# A minibinder sheet against a putative rRNA maturation factor

This site posed a problem of mixed chemistry: one binder surface had to accommodate greasy helical side chains, an arginine-bearing loop and exposed backbone groups. The target was a putative rRNA maturation factor from the Microgenomates group, possibly a single domain of it, and the binder was a 92-residue miniprotein that met it with five strands.

Target sequence: MIELFVQSRYRVNRDILRKRANAFLKKVGIDPDAYLVSIGIIGDRKMSLLHKKYAKKDGTTPVLAFPYIQSGYTEKYRPSRSDQENDNQNSTLLGEIVVSYPQTLIFAADENKLVDDKLSEFVEHGLTNLLQAK

Starting binder: MRAIKIEVNDEEEDYRGIDLPALYVDMEFDNGSTLYIPIIILPSGKTAIMILFEDEDGNYTEFTREQLRRFLLENEIPDEALKERLFELLEN

The two are predicted to dock like this:
């Protein structure tokens, strides 16, 4: 499942973004109904703050990924005492992706691409980072 | 169709510590459709632009620059100065 946040100044085709993100997850063997991914489309001011805070780097970047990893004990190897009919509805948080809207515009212009295409490419890059980083 | 609400916001976008001029154009049309045009002017003078049209049913289409140029000529935009500015920015 894709949870999408877009800063109020920006407008995006939310349906195509969700559709392409789900298609990418299926392509790489991830059931989109079993996992939750949070995607934020943000400006460069907020991106720069996150980049400094979490990567210790100055300035903006097109994409950041924040894997959600529970260390220690997890329910995956211990049977739950909840009813078994909910197994297909269990959602595991993979993590969060943030994408810079202004950087997407700039890269799309430099590469002569539609912004929706470049935005999906950055989301796919962030999904790859989540899956590889665990 | 005819634009019944036009909002133009001059903004700045942070780019590697440099404030770039940006223009955010929003239009609402009499049939309920909308046009969203964010523009960032790069240091080279080139523009980074998105053109997002939302029809009355909520379906989105991203226009090319040529599609926007045609759209501006074929529809009523009651702000000639804005149209001239958009045509100029589309050249870059």
């Amino acid at each position: 499942m894709i949870e999408l946040f877009v800063q109020s100044r920006y407008r995006v085709n939310r349906d195509i973004l969700r559709k392409r993100a789900n298609a990418f997850l299926k392509k790489v063997g991830i059931d989109p109904d079993a996992y939750l991914v949070s995607i934020g489309i943000i400006g460069d001011r907020k991106m720069s703050l996150l980049h400094k805070k979490y990567a210790k780097k100055d300035g903006t970047t097109p994409v950041l990924a924040f894997p959600y990893i529970q260390s220690g004990y997890t329910e995956k190897y211990r049977p739950s005492r909840s009813d078994q009919e909910n197994d297909n509805q269990n959602s595991t948080l993979l993590g969060e992706i943030v994408v810079s809207y202004p950087q997407t515009l700039i890269f799309a212009a430099d590469e002569n691409k539609l912004v929706d295409d470049k935005l999906s490419e950055f989301v796919e890059h962030g999904l790859t980072n989540l899956l590889q980083a665990k | 169709m005819r634009a019944i609400k036009i909002e133009v916001n001059d903004e700045e976008e942070d780019y590697r510590g440099i404030d770039l001029p940006a223009l955010y154009v929003d239009m609402e049309f009499d049939n309920g459709s909308t046009l969203y045009i964010p523009i960032i002017i790069l240091p080279s003078g080139k523009t980074a632009i998105m053109i997002l049209f939302e029809d009355e049913d909520g379906n989105y289409t991203e226009f090319t620059r040529e599609q926007l140029r045609r759209f501006l000529l074929e529809n009523e935009i009651p702000d000639e100065a804005l149209k001239e500015r958009l045509f100029e920015l589309l050249e870059n």

Nothing was measured experimentally; all structures and binding effects were computational predictions. Each variant was compared with the parent sequence, meaning the best design up to that point.

## Binder strands 2 to 4 and the target's Arg9 loop

L52M, on binder strand 4, came out behind in the prediction. Leucine had packed against the target's Arg11 and Val12, and methionine did the same, so the contacts offered no clear explanation. The branched, less flexible leucine may simply have fitted better.

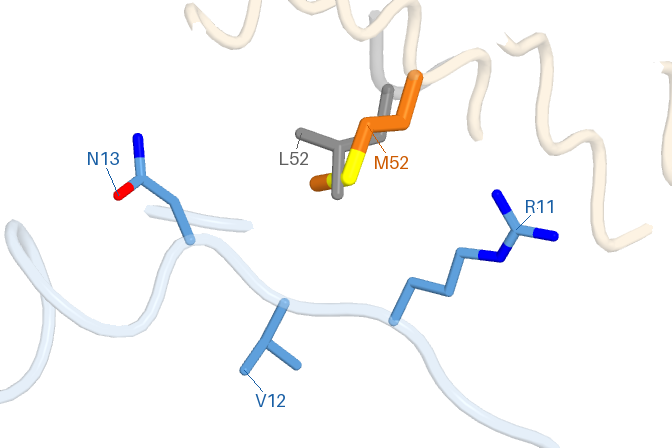
L52M beside target Arg11, Val12 and Asn13, with the old side chain gray, the new one orange and target residues blue. The close-ups each come from a single predicted structure, whose polar contacts are dashed; a bond that most other predictions lack is treated as absent in the text.

With Y36D, on strand 3, the modelled interaction got much weaker. The tyrosine had hydrogen-bonded to the backbone of target Arg9 and lain against Tyr10 and Arg11. Aspartate kept only Arg11, now with a salt bridge, which apparently could not make up for the ring and its hydroxyl.

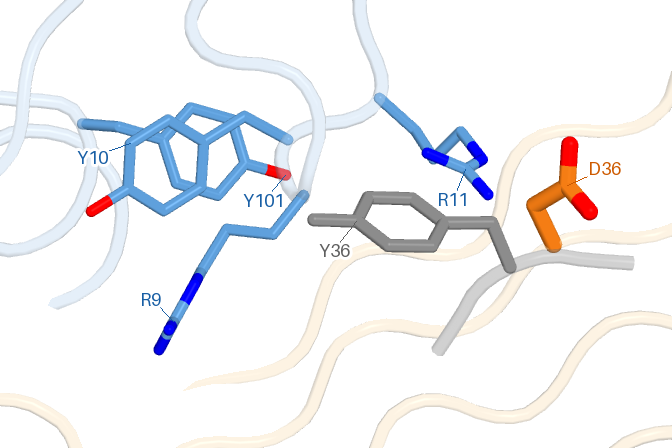
Y36D with target Arg9, Tyr10, Arg11 and Tyr101.

Y24Q, on strand 2, left the prediction about level. Tyrosine had rested on target Arg9 and Tyr10, whereas glutamine made no consistent contact. Binder Glu11 also stopped packing on Arg9, and binder Tyr36 lost its Arg9 hydrogen bond and Tyr10 contact. The contacts did not explain why these losses cost so little.

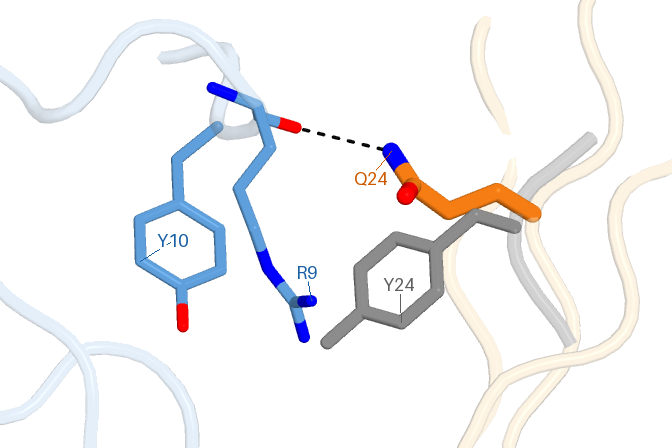
Y24Q with target Arg9 and Tyr10.

Y36E fell far behind in the prediction. Like aspartate, glutamate formed a salt bridge with target Arg11 but gave up the tyrosine's contacts with Arg9 and Tyr10, and binder Pro38 also came away from target Leu105. Two acids of different length had now fared alike, suggesting that aromatic packing and the backbone hydrogen bond outweighed charge pairing here.

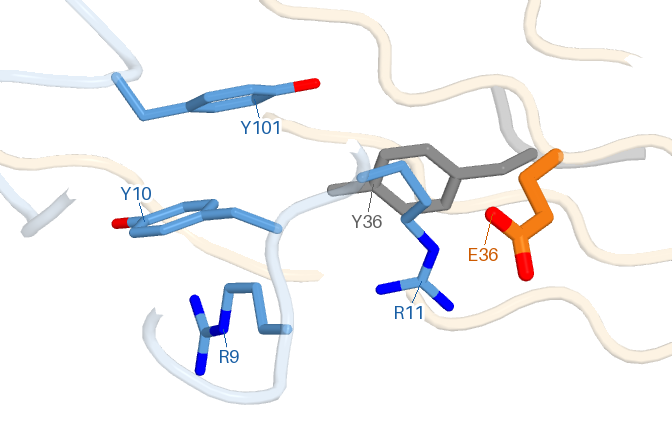
Y36E with target Arg9, Tyr10, Arg11 and Tyr101.

L52R made the modelled interaction much weaker. Arginine kept leucine's contact with target Val12, lost Arg11 and reached Asp116 for a salt bridge. New hydrogen bonds appeared on binder strand 1, but binder Glu62 lost hold of target Val115, and binder Lys46 lost its bond to the target's Ala109 backbone. A long cation probably disturbed the fit of this region.

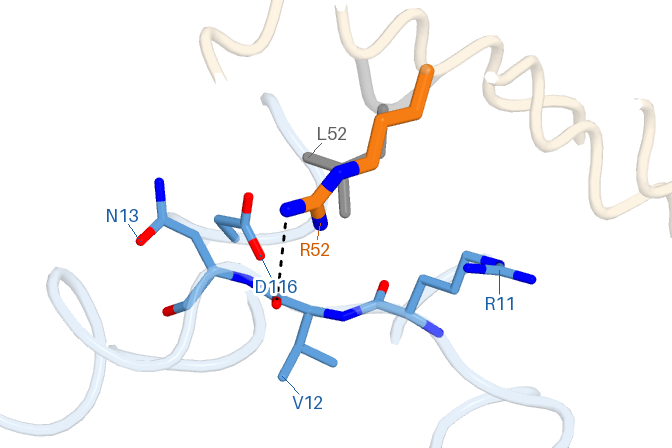
L52R with target Arg11, Val12, Asn13 and Asp116.

## Binder strands 4 and 5 and the target's helices

A48G, on strand 4, came out far behind in the prediction. Alanine's methyl group had nestled against target Leu105 and Ile106, while glycine only grazed Leu105 and Ala109. The substitution probably left a hydrophobic gap, and glycine also tends to destabilize strands.

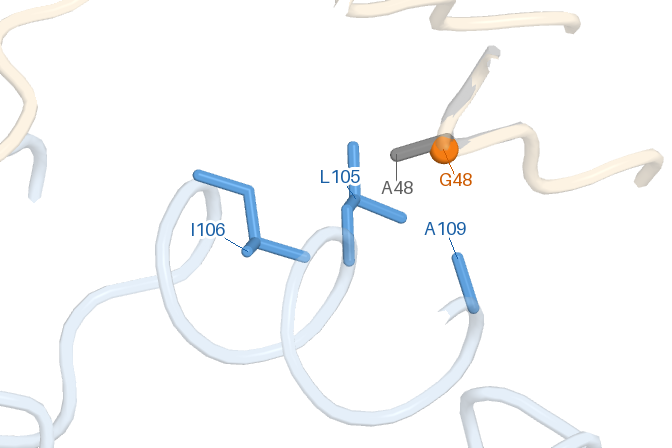
A48G with target Leu105, Ile106 and Ala109.

The modelled interaction also weakened sharply with E62V, on strand 5. Glutamate had packed against target Leu114 and Val115 and hydrogen-bonded to the backbone of Val115 and Asp116, despite the nearby negative charge of Asp116. Valine, whose side chain cannot form hydrogen bonds, touched only Leu114. Binder Leu52 lost its packing too, and new polar contacts on strand 1 evidently did not compensate.

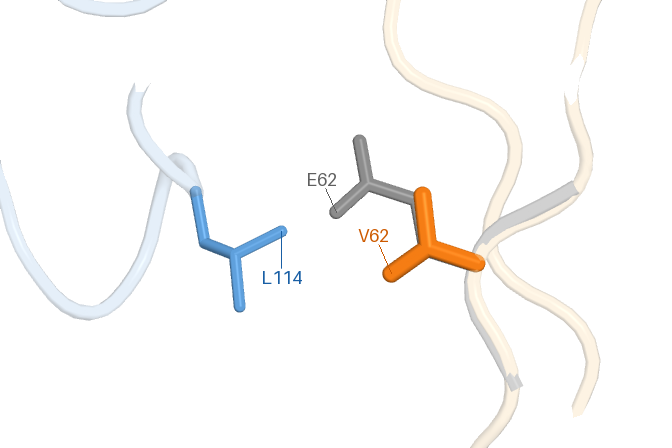
E62V with target Leu114, the old binder laid onto the new pose.

A48W put the variant far behind in the prediction. Where alanine had fitted against target Leu105 and Ile106, tryptophan gave no reliable binding arrangement, so its contacts could not be interpreted. Together with the glycine result, this suggested a space with room for a methyl group but not an indole.

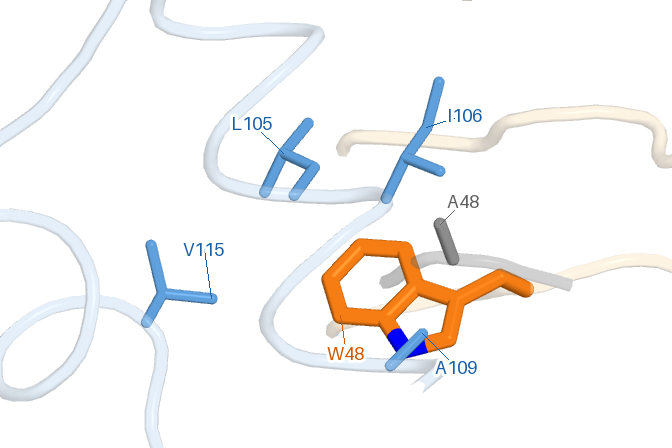
A48W with target Leu105, Ile106, Ala109 and Val115.

## The binder's side chains along target Arg9 to Arg14

With Y24F, the modelled interaction got stronger, and this variant became the parent sequence. Phenylalanine kept tyrosine's packing on target Arg9 and Tyr10. Elsewhere, binder Glu13 gained a hydrogen bond to target Tyr10, binder Asp14 met target Arg45, and binder Lys46 paired with target Asp110, although binder Glu11 stopped packing on Arg9. The hydroxyl may have carried a cost that offset the ring's benefit, which would also fit glutamine's level result.

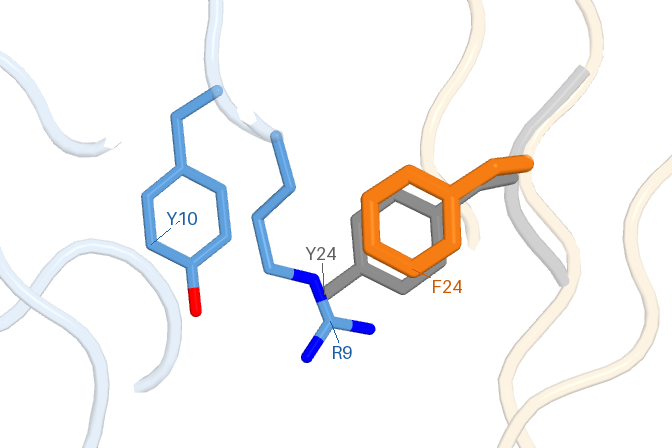
Y24F with target Arg9 and Tyr10.

Y60Q, on strand 5, came out ahead in the prediction and joined Y24F in the parent sequence. Tyrosine had only leaned on target Asn13. Glutamine kept that contact, hydrogen-bonded to the backbone of target Val12 and Arg14, and bonded to Asn13 through its own backbone. An amide both donates and accepts hydrogen bonds, which probably suited this exposed main chain. Binder Glu13 also gained packing on target Tyr10 and binder Arg16 a backbone bond to target Asp44, while the Lys46 salt bridge disappeared.

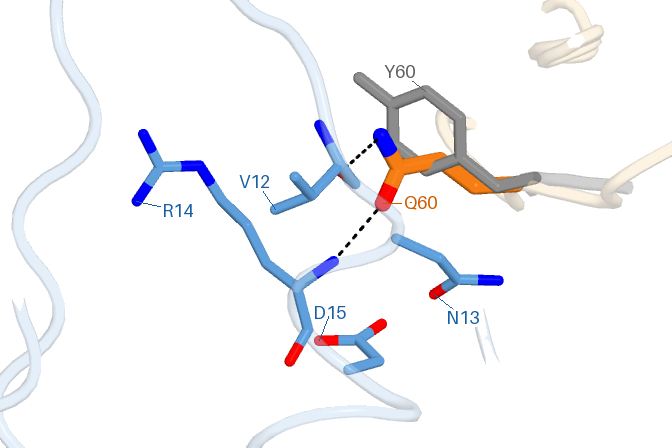
Y60Q with target Val12, Asn13, Arg14 and Asp15.

## Hydrophobic contacts and the rim of the interface

L42R, on strand 3, made no real difference to the modelled interaction, so leucine stayed. Packing against target Ile106 was exchanged for a salt bridge with Asp110, and the two appeared to be worth about the same.

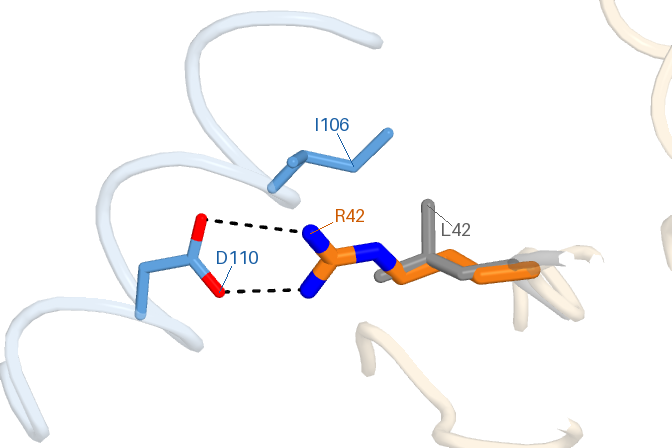
L42R with target Ile106 and Asp110.

L52N landed far behind in the prediction. In this parent sequence, leucine lay against target Arg11, Val12 and Asn13, whereas the shorter, polar asparagine hardly reached Arg11. Binder Glu13 and Arg16 also lost their recently gained contacts. Methionine, arginine and asparagine had all trailed leucine, suggesting that both shape and hydrophobicity mattered.

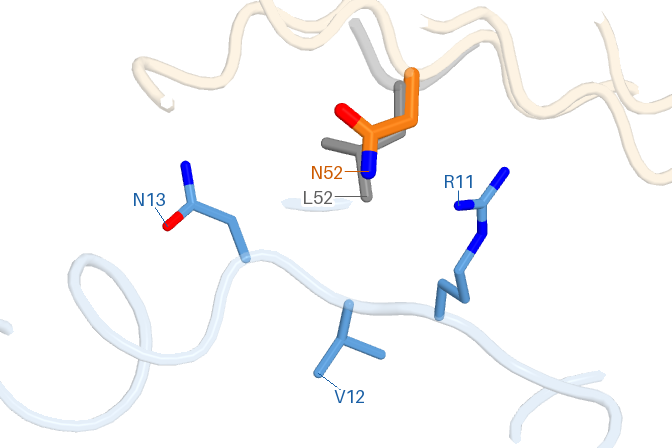
L52N with target Arg11, Val12 and Asn13.

The prediction was essentially unchanged by D14W, on strand 1, and it was not kept. Aspartate had packed on target Arg45 and hydrogen-bonded to its backbone, but sat near the like-charged Asp44. Tryptophan spread over target Asp44, Arg45 and Ser48. Extra packing and relief of repulsion may have just balanced the lost hydrogen bond.

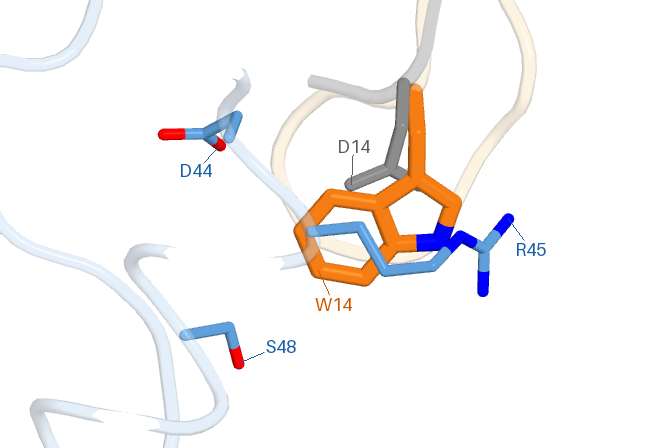
D14W with target Asp44, Arg45 and Ser48.

## The binder's contacts with the target's backbone and loops

E62Q, though a small chemical change, made the modelled interaction much weaker. Glutamine kept glutamate's contact with target Leu114 and its bond to the Asp116 backbone, but lost the Val115 bond and the packing on Val115 and Asp116. Binder Glu13 also let go of target Tyr10. A carboxylate has two oxygens to accept bonds from backbone NH groups and an amide only one, which probably mattered more than removing the repulsion from Asp116.

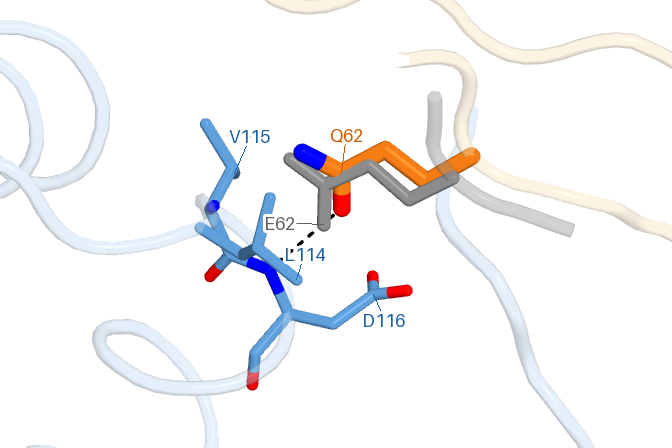
E62Q with target Leu114, Val115 and Asp116.

Restoring tyrosine with F24Y set the variant behind in the prediction. Phenylalanine in this parent sequence packed only on target Arg9, and tyrosine added Tyr10, but binder Glu13 lost its packing on Tyr10 and binder Arg16 its bond to target Asp44. The preference for phenylalanine thus held with Gln60 present, perhaps because the hydroxyl hindered neighboring contacts.

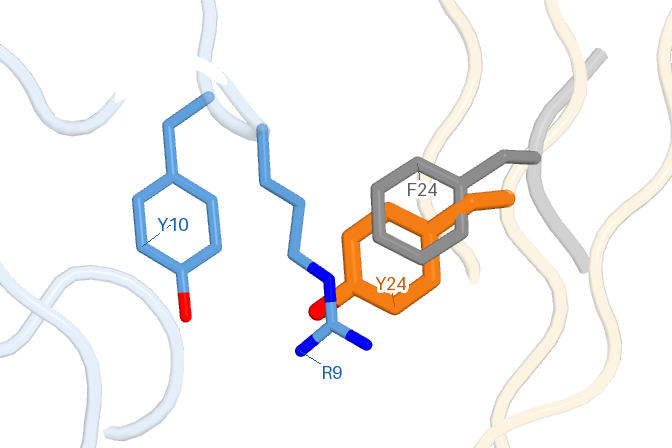
F24Y with target Arg9 and Tyr10.

E12V, on strand 1, finished about even in the prediction and was not carried forward. Glutamate had only brushed target Arg9. The valine variant bonded to Arg9 through its backbone, and binder Lys46 regained contacts with target Ala109 and Asp110. These additions brought no clear benefit, and the side chain at position 12 seemed to matter little.

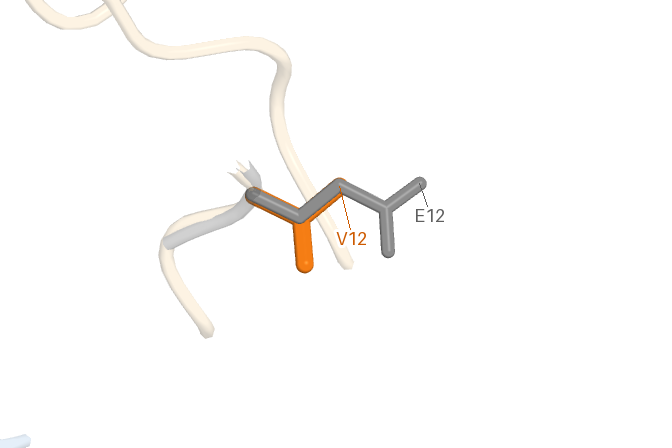
E12V, with no target residue close enough to be drawn.

Q60E weakened the modelled interaction. Glutamate retained the contacts with target Asn13 but lost glutamine's hydrogen bonds to the Val12 and Arg14 backbone, even as binder Thr34 and Glu54 picked up target Arg11. Unlike position 62, this spot seemed to need a side-chain amide, with its ability to donate a hydrogen bond.

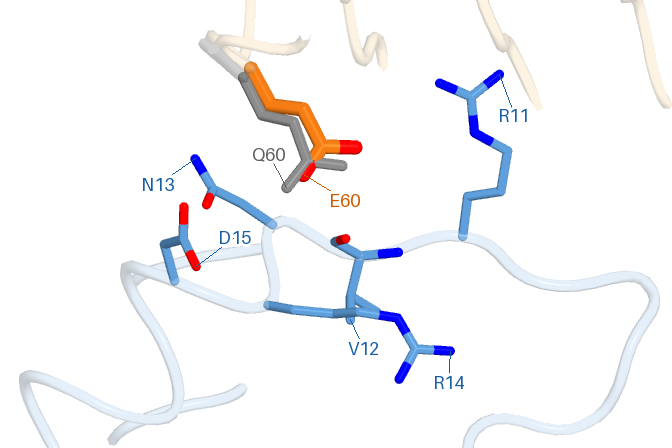
Q60E with target Arg11, Val12, Asn13, Arg14 and Asp15.

E62R came out far behind in the prediction. Glutamate's bonds to the backbone of target Val115 and Asp116 gave way to a complex too uncertain to interpret. Arginine might have looked like a natural partner for Asp116, but it could not accept hydrogen bonds as the carboxylate had, a likely reason for the loss.

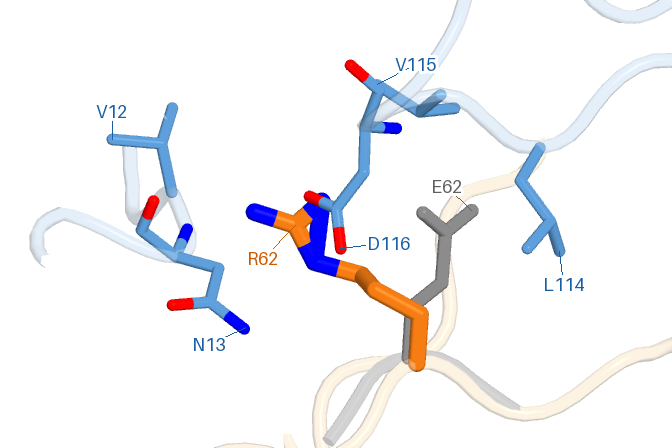
E62R, laid onto the earlier design's pose, with target Val12, Asn13, Leu114, Val115 and Asp116.

## What the target wanted from a binder

The best design carried two substitutions, Y24F and Y60Q. It came out far ahead of the starting binder in the prediction, with a confidently modelled interface.

Best binder: MRAIKIEVNDEEEDYRGIDLPALFVDMEFDNGSTLYIPIIILPSGKTAIMILFEDEDGNQTEFTREQLRRFLLENEIPDEALKERLFELLEN

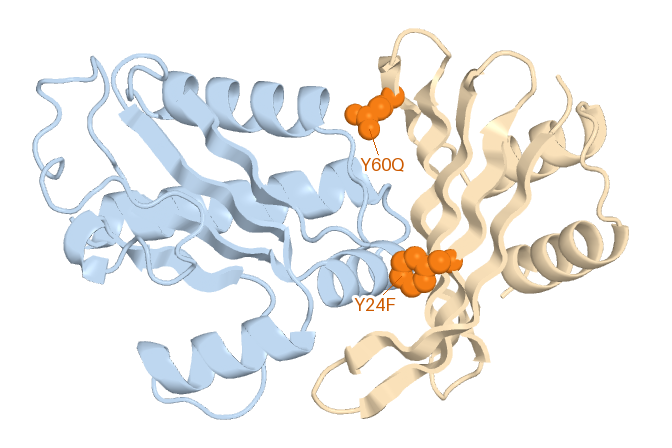
The whole final complex, with the target pale blue, the binder pale orange and the side chains that differ from the start as orange spheres.

The predictions favored side chains matched to the target's backbone. Binder position 62 needed glutamate against target Val115 and Asp116, despite the like charge, and position 60 did best with glutamine against target Val12 and Arg14. Exchanging acid and amide was unfavorable at both.

Along the target's Arg9 to Asn13 loop, they favored tyrosine at binder position 36, phenylalanine at 24 and leucine at 52. Against target Leu105 and Ile106, position 48 suited alanine, with both glycine and tryptophan far behind. Binder Pro38, Ile40 and Met50 added hydrophobic packing nearby, and binder Glu11 and Glu13 paired with target Arg9, though none of these was varied. Positions 12, 14 and 42 each tolerated the one substitution tried.

Above all, the predictions argued against trading snug packing or backbone hydrogen bonds for a salt bridge at positions 36 and 52, against changing the size of Ala48, and against removing the carboxylate of Glu62.